# Side-chain chemistry of a minibinder against an AsnC family regulator

Target, an AsnC family transcriptional regulator from a Nitrososphaeria archaeon: MENIAGLNVDTLDVKIIEALQENTRATCKSIAKKVGSSDRTIARRIKRMEQAGIIRGYRVEVDKELVKTGLLKIAPQMISEDVIETSPAEWDSIASSIKDIFGVAGSVILFNMGEAIGRCYGRHLIGSNKTKDEQILNFAQIFQARGWGELTYNQIDYEKGTGRVTISKMPFKHQITENLVRGIFCGGLEEISSKKVLVKKVEGQESATDVQKFLFEIGG

Starting binder: MREELRSLIVFFHSFRLDGGRYYFVVFHFFAYRERENGEDRDYLKVDVFDIYADPNGRDVEVYRRTRVYRIDDDNGDVVEPEEREERYRR

Folding the sequences together gives this model.
Amino acid sequence: MENIAGLNVDTLDVKIIEALQENTRATCKSIAKKVGSSDRTIARRIKRMEQAGIIRGYRVEVDKELVKTGLLKIAPQMISEDVIETSPAEWDSIASSIKDIFGVAGSVILFNMGEAIGRCYGRHLIGSNKTKDEQILNFAQIFQARGWGELTYNQIDYEKGTGRVTISKMPFKHQITENLVRGIFCGGLEEISSKKVLVKKVEGQESATDVQKFLFEIGG
Amino acid sequence: MREELRSLIVFFHSFRLDGGRYYFVVFHFFAYRERENGEDRDYLKVDVFDIYADPNGRDVEVYRRTRVYRIDDDNGDVVEPEEREERYRR
């Protein structure tokens, strides 16, 4: 069978993909009936396409209200109607421009902008009927789902409201953009706790450009 | 006397979730310089306005939070801000 556009797929493979795009839960039997083949042939083709990376995965559309709760562990697919996407490179460009205009004060500007973003995420968690401690832990999921990096709590003292956090795999090239990320973490916890939150970079520790460690204190 | 160096206004708009009210965030960043005891000191004043308005515009609540950061040295050290919160009602 001749490859289409230099890819290792044929006309039957394309019809299979189209059927799955209409319904990702389509059975091999139902696809076979639709395209005039056997379910064994469909199963073999799907397996081959998955192994070859031609089918890279499957997505589920989720009710917007459920996504807003922050309860889902799997990063939700972008909500197309109400989402403006901004890439890491675009954030780096914004941060660079702010630094050029305001110098060092740009770090403060980015932190404050990050706080607003973080408050929005935290607000979603408050509506979830979870305890505040659970909401703090769940913040890591929404933070990661939005692409800011991986957020790991290294320790939390829930009674004192203090802890350590590592944020890794930040997708930014400019160090000043990290202030946006620090702000997001701070603002999220402020919204969840309804208290002032202090977030300080761990001093004297050298990190890779995509990793930062912070101390945090809820309640000032 | 306070000398203005730069200012920036940033608008965020978030369509209201509960009850259908609109929510806006507005930032006003105001960089200025003051002479204190014969020395120039640079500051950044940050005003954050959280604005809640119903769809008809009849009820508006505004919360203003002000922070003033000191930012003046060769490497731009930032001193923890003095923070004040004010509320405006219709």

The site is mostly helical. It runs from a hydrophobic patch (Ile101, Phe102, Val104, Ala105, Val108, Ile109) past Asn112, Met113 and Ala116 to the charged Glu115 and Arg119. The 90-residue binder meets it with side chains from five strands, and all residues named here with numbers above 90 are the target's. Structures and binding outcomes alike come from computation, not measurement.

Each candidate is made from, and compared with, the template, the best design up to that point.

## The sheet face over Val108 and Asn112

Leu8Met/Tyr23Gln/Leu44Ser ranks far worse than the starting template. No reliable complex is predicted, so the new contacts are unknown. In the template, Leu8 rests against target Phe102 and Leu44 covers Ala105 and Val108, while Tyr23 only grazes Arg119 and Arg123. A small polar serine plausibly leaves the hydrophobic patch uncovered, although the other mutations may contribute.

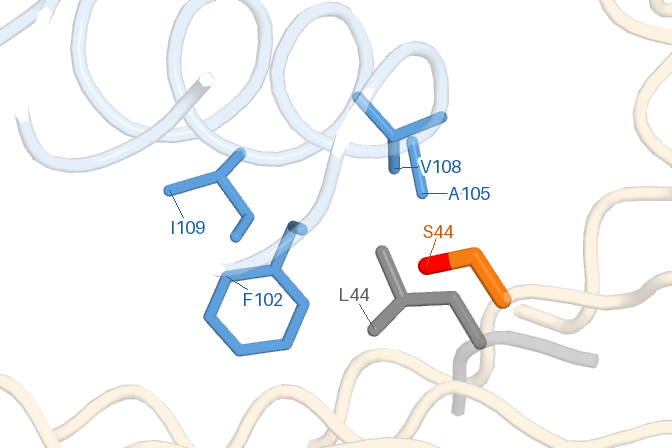
Leu44Ser near Phe102, Ala105, Val108 and Ile109, with the old side chain gray, the new one orange and target residues blue, as in all close-ups. Here and below, any dashes link polar atoms that lie close in one sampled model; some don't hold up in repeat predictions, and the text doesn't count them.

Phe29Leu/Arg67Tyr is much less likely to bind, by the model, and its placement is uncertain. Phe29 in strand 2 lies against target Ile109 and Asn112, and Arg67 in strand 4 hydrogen-bonds to Asn112 and pairs with Glu115. Leucine offers less surface and tyrosine cannot form a salt bridge, so either could be responsible.

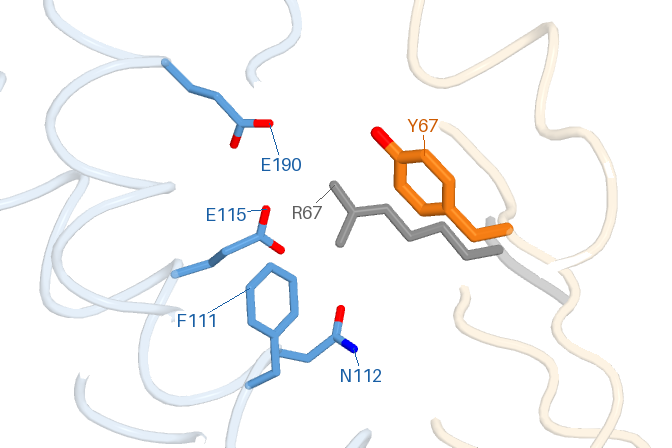
Arg67Tyr, laid onto the earlier design's pose, with target Phe111, Asn112, Glu115 and Glu190.

For Tyr23Ser/Phe29Asp, predicted affinity is far lower, again without a dependable pose. Tyr23 has only marginal contacts to lose. The likelier cause is the carboxylate at position 29, which would be costly to bury beside target Ile109.

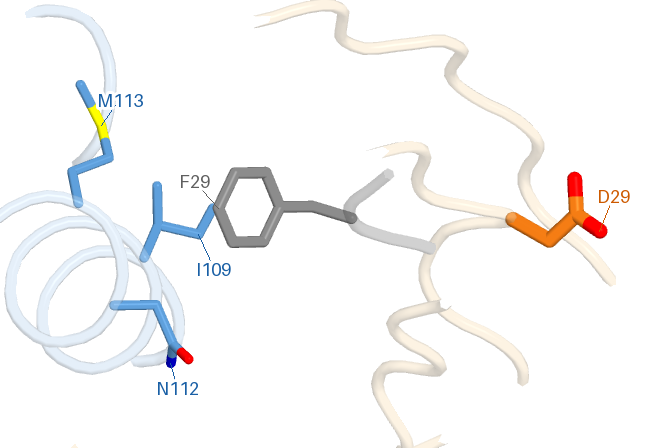
Phe29Asp, laid onto the earlier design's pose, with target Ile109, Asn112 and Met113.

## Around Met113, Ala116 and Arg119

Val10Leu/Phe15Gln/Asp18Arg ranks better and becomes the template. None of the original residues contacts the target consistently. In strand 1, the longer Leu10 now reaches target Met113 and Gln15 brushes Arg123 and His124, while Arg18 remains an uninvolved loop residue. Added hydrophobic contact at Met113 is the simplest explanation, though it is not tested alone.

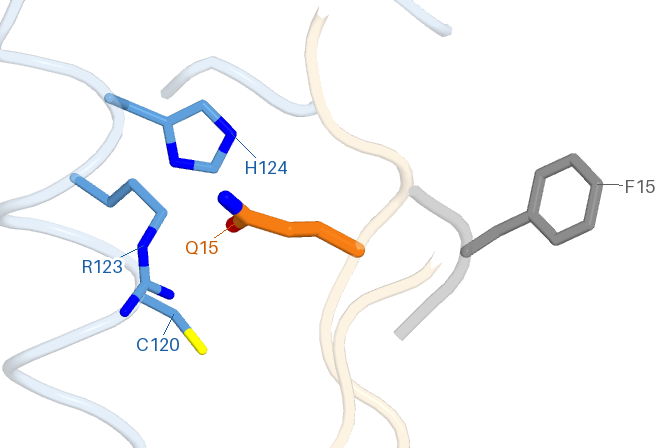
Phe15Gln with target Cys120, Arg123 and His124.

Phe27Met/Tyr69Phe is expected to reduce affinity. Met27 keeps the contacts with target Asn112 and Met113 but loses Ala116. Phe69 still covers Val108 but lacks the hydroxyl that bonds to Asn112. Both mutations are conservative, yet each removes an interaction, and their costs cannot be separated.

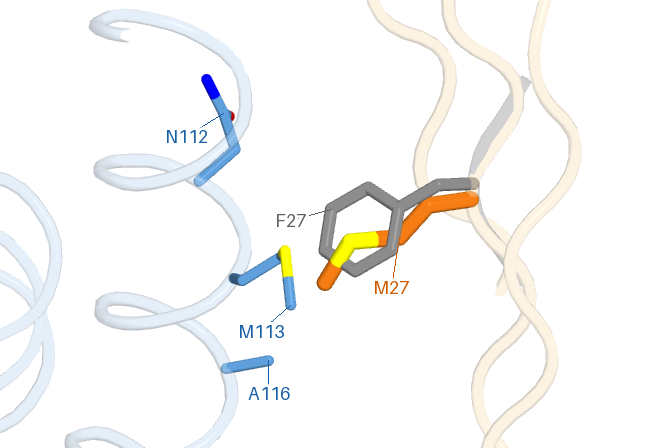
Phe27Met with target Asn112, Met113 and Ala116.

Gln15Tyr/Tyr69Ile ranks far worse, and the model cannot place it convincingly. Gln15 is peripheral, whereas Tyr69 serves both target Val108 and Asn112. Isoleucine has neither the ring nor the hydroxyl, which may explain a steeper fall than in the candidate carrying Phe69, but the accompanying mutations differ.

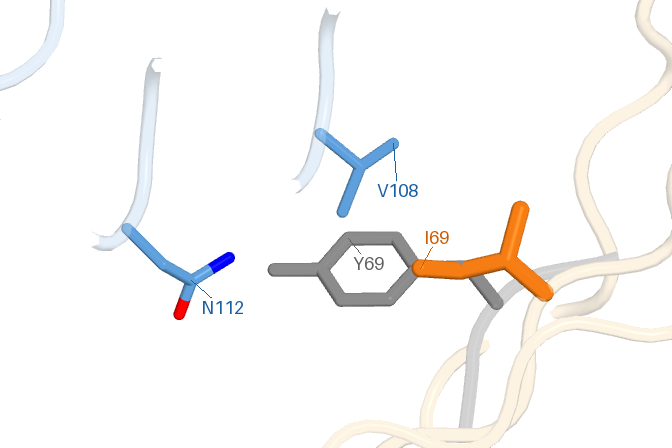
Tyr69Ile with target Val108 and Asn112.

Val48Tyr/Gly76Tyr leaves predicted affinity about the same, and the template is retained. Both original residues make only glancing contacts. Tyr48 lies along target Arg119 and hydrogen-bonds to it, while Tyr76 meets Val108 and bonds to Arg182. However, binder Asp50 loses its salt bridge to Arg119 and Leu44 loses touch with Phe102, so gains and losses appear to cancel.

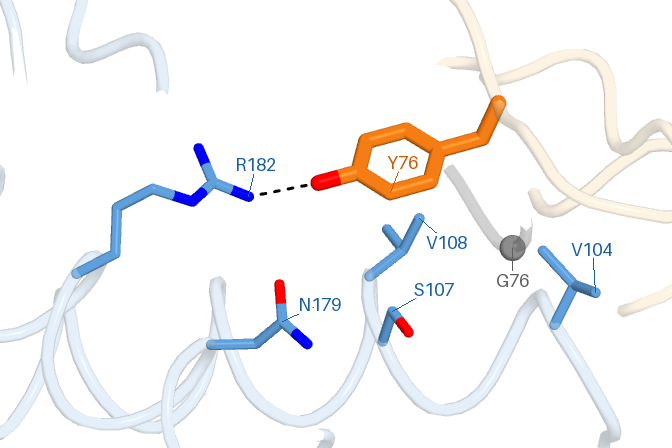
Gly76Tyr, with the old binder laid onto the new pose, beside target Val104, Ser107, Val108, Asn179 and Arg182.

With Leu10Lys/Val25Trp, the binder is far less likely to bind, by the model, and no trustworthy arrangement emerges. Lysine puts a charge where leucine meets target Met113. Tryptophan adds considerable bulk where valine just reaches Ala116. Charge burial, crowding or both could account for the result.

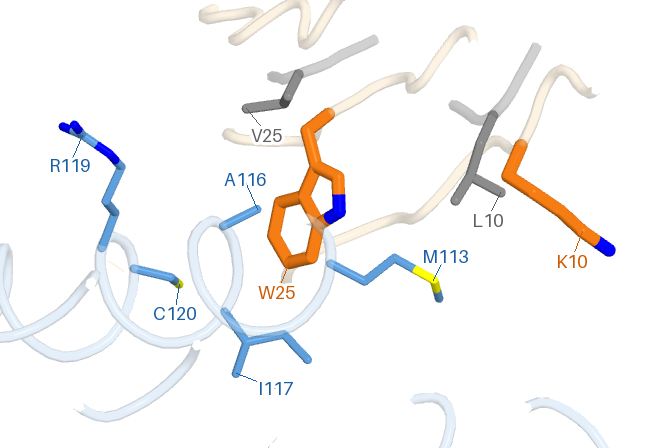
Val25Trp and Leu10Lys with target Met113, Ala116, Ile117, Arg119 and Cys120.

Arg6Tyr/Phe27His/Arg65Gln ranks worse. Tyr6 retains target Phe102 but gives up arginine's contact with Ile101, including a backbone hydrogen bond. The more polar His27 keeps Asn112 and loses Met113 and Ala116. Gln65 removes a positive charge near Arg119, but binder Arg67 now sits close to that residue. Ala31 and Leu44 also part from Phe102, and Val46 from Asn112, suggesting a general loosening of the interface.

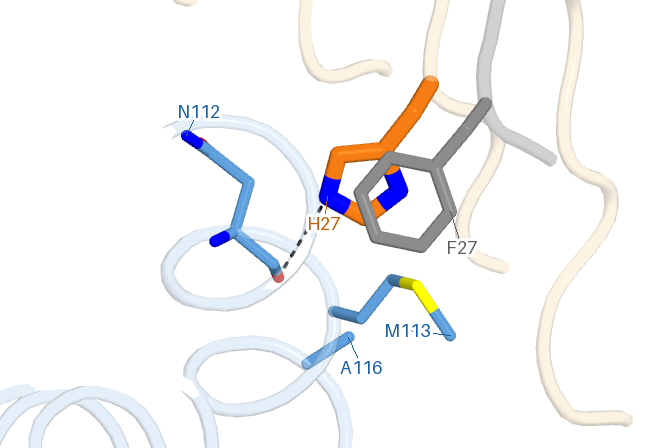
Phe27His with target Asn112, Met113 and Ala116.

## The Phe102 end and the rim

Ala31Leu/Asn75Gly is expected to enhance affinity and is adopted as the template. Leu31 contacts target Phe102, as alanine does, but offers the ring more nonpolar surface; binder Leu44 meanwhile loses its Phe102 contact. In a loop, Gly75 lightly touches Val104, which asparagine does not steadily reach. Better filling around Phe102 is plausible, as is a more accommodating loop.

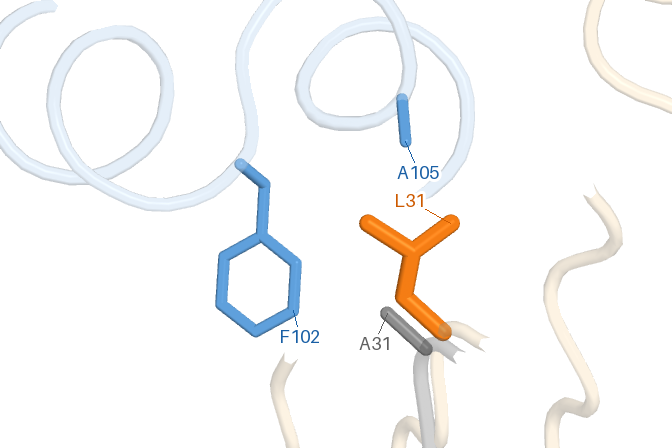
Ala31Leu with target Phe102 and Ala105.

Predicted affinity is higher for Arg6Met/Pro81Glu, which is carried forward. Met6 forfeits the backbone hydrogen bond but stays against target Ile101 and Phe102, now without a charge beside these nonpolar residues. In strand 5, Glu81 turns a faint contact with Lys196 into a salt bridge. Binder Arg65 also gains a hydrogen bond to Asn112 and a salt bridge to Glu115. Any of these changes may contribute.

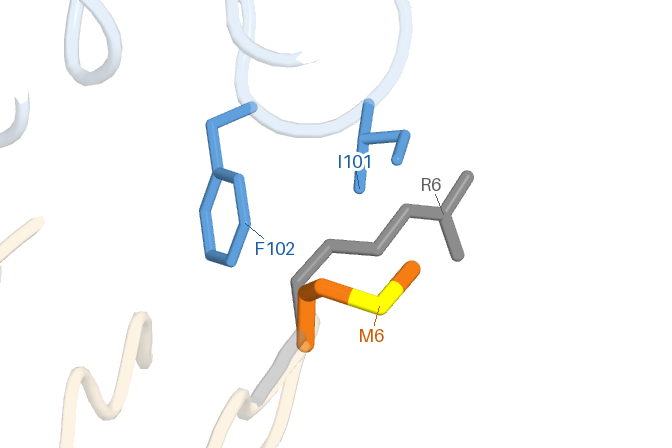
Arg6Met with target Ile101 and Phe102.

## Contacts along the helical face

Leu10Pro/Tyr23Ile/Val25Ile ranks worse. Ile25 sits more firmly against target Ala116, Ile23 remains marginal near Arg123, and binder Asp50 gains a salt bridge to Arg123. Pro10, however, no longer reaches Met113, and proline lacks the backbone NH used in strand pairing. These drawbacks probably outweigh the gains.

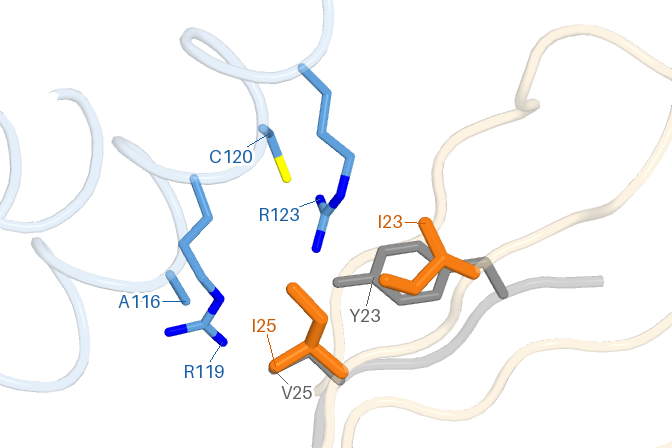
Val25Ile and Tyr23Ile with target Ala116, Arg119, Cys120 and Arg123.

By the model, Asp72Met/Asp73Glu is less likely to bind. Both loop aspartates skim target Val104; Met72 does likewise, and Glu73 has no consistent contact. So small a change at the interface does not explain the outcome.

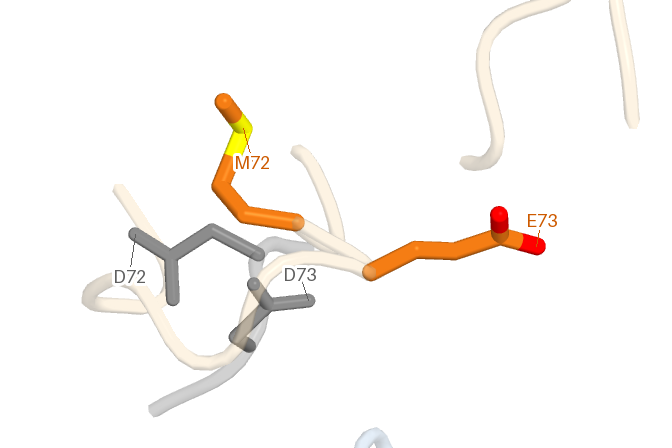
Asp72Met and Asp73Glu, with no target residue close enough to be drawn.

Met6Ile/Val46Gly/Ile71Met is expected to reduce affinity sharply. Ile6 preserves the contacts with target Ile101 and Phe102. Gly46 loses valine's contact with Asn112, although binder Phe29 now touches that residue, and Met71 keeps Ala105 but loses Val104. Glycine may both leave a cavity and weaken strand 3, adding to any cost at position 71.

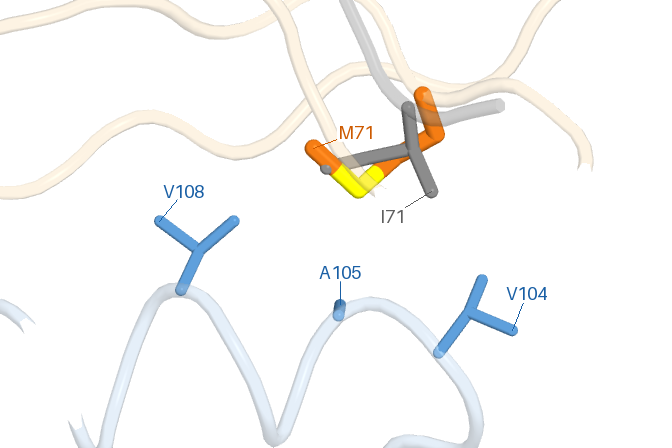
Ile71Met with target Val104, Ala105 and Val108.

Phe12Leu/Tyr63Ile has lower predicted affinity. Phe12 spans target Met113, Ala116 and Ile117, whereas leucine reaches only Met113. Position 63 has no regular target contact in either form. Binder Arg65 loses its bonds to Asn112 and Glu115, while Phe29 and Arg67 pick up contacts with Asn112. The loss of the broad aromatic ring is the most direct explanation, though an indirect effect of Ile63 remains possible.

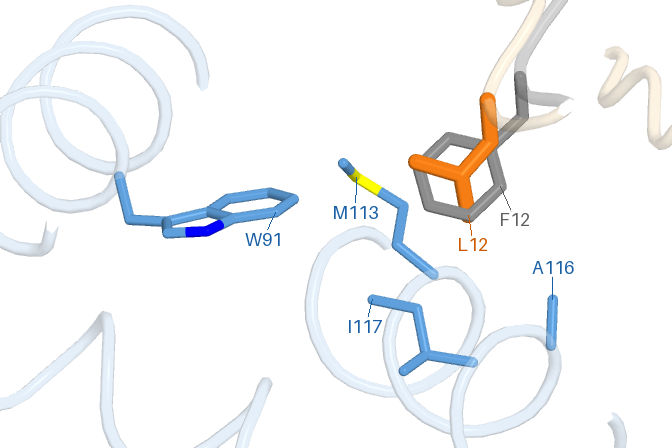
Phe12Leu with target Trp91, Met113, Ala116 and Ile117.

## The interface as a whole

The best design carries Arg6Met/Val10Leu/Phe15Gln/Asp18Arg/Ala31Leu/Asn75Gly/Pro81Glu. It ranks far better than the starting binder, and its interface is predicted with confidence.

Final binder: MREELMSLILFFHSQRLRGGRYYFVVFHFFLYRERENGEDRDYLKVDVFDIYADPNGRDVEVYRRTRVYRIDDDGGDVVEEEEREERYRR

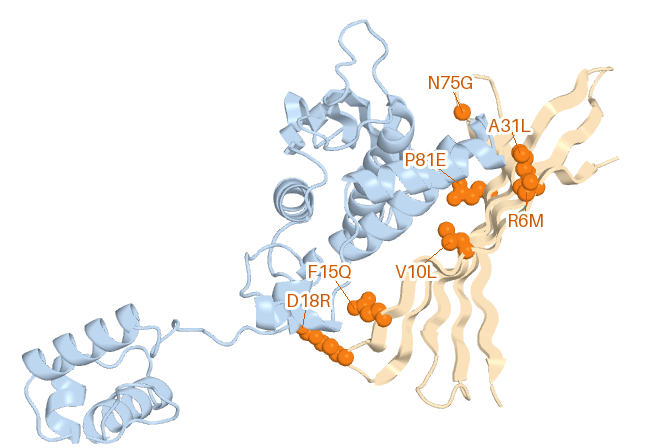
The whole final complex, with the target pale blue, the binder pale orange and side chains that differ from the start as orange spheres.

The predictions favor continuous nonpolar cover of the target's helical face, although the mutations come in groups and each preference is an inference. Binder Met6, Leu8 and Leu31 surround Phe102, Leu44 and Ile71 cover Val104, Ala105 and Val108, and Phe29 meets Ile109. Around Met113, Ala116 and Ile117, the favored set is leucine at position 10 and phenylalanine at 12 and 27.

Target Asn112 is best served by Val46 alongside hydrogen-bonding partners, notably Tyr69, whose ring also covers Val108. Complementary charges line the rim: binder Arg65 and Arg67 pair with Glu115, Arg67 with Glu190, Asp50 with Arg119, and Glu81 with Lys196.

The predictions disfavor charged or polar replacements at binder positions 10, 27, 29 and 44, loss of the rings at 12, 27, 29 and 69, and glycine at 46 or proline at 10 within the strands. Added bulk offers no assured benefit, particularly when it comes at the expense of existing contacts.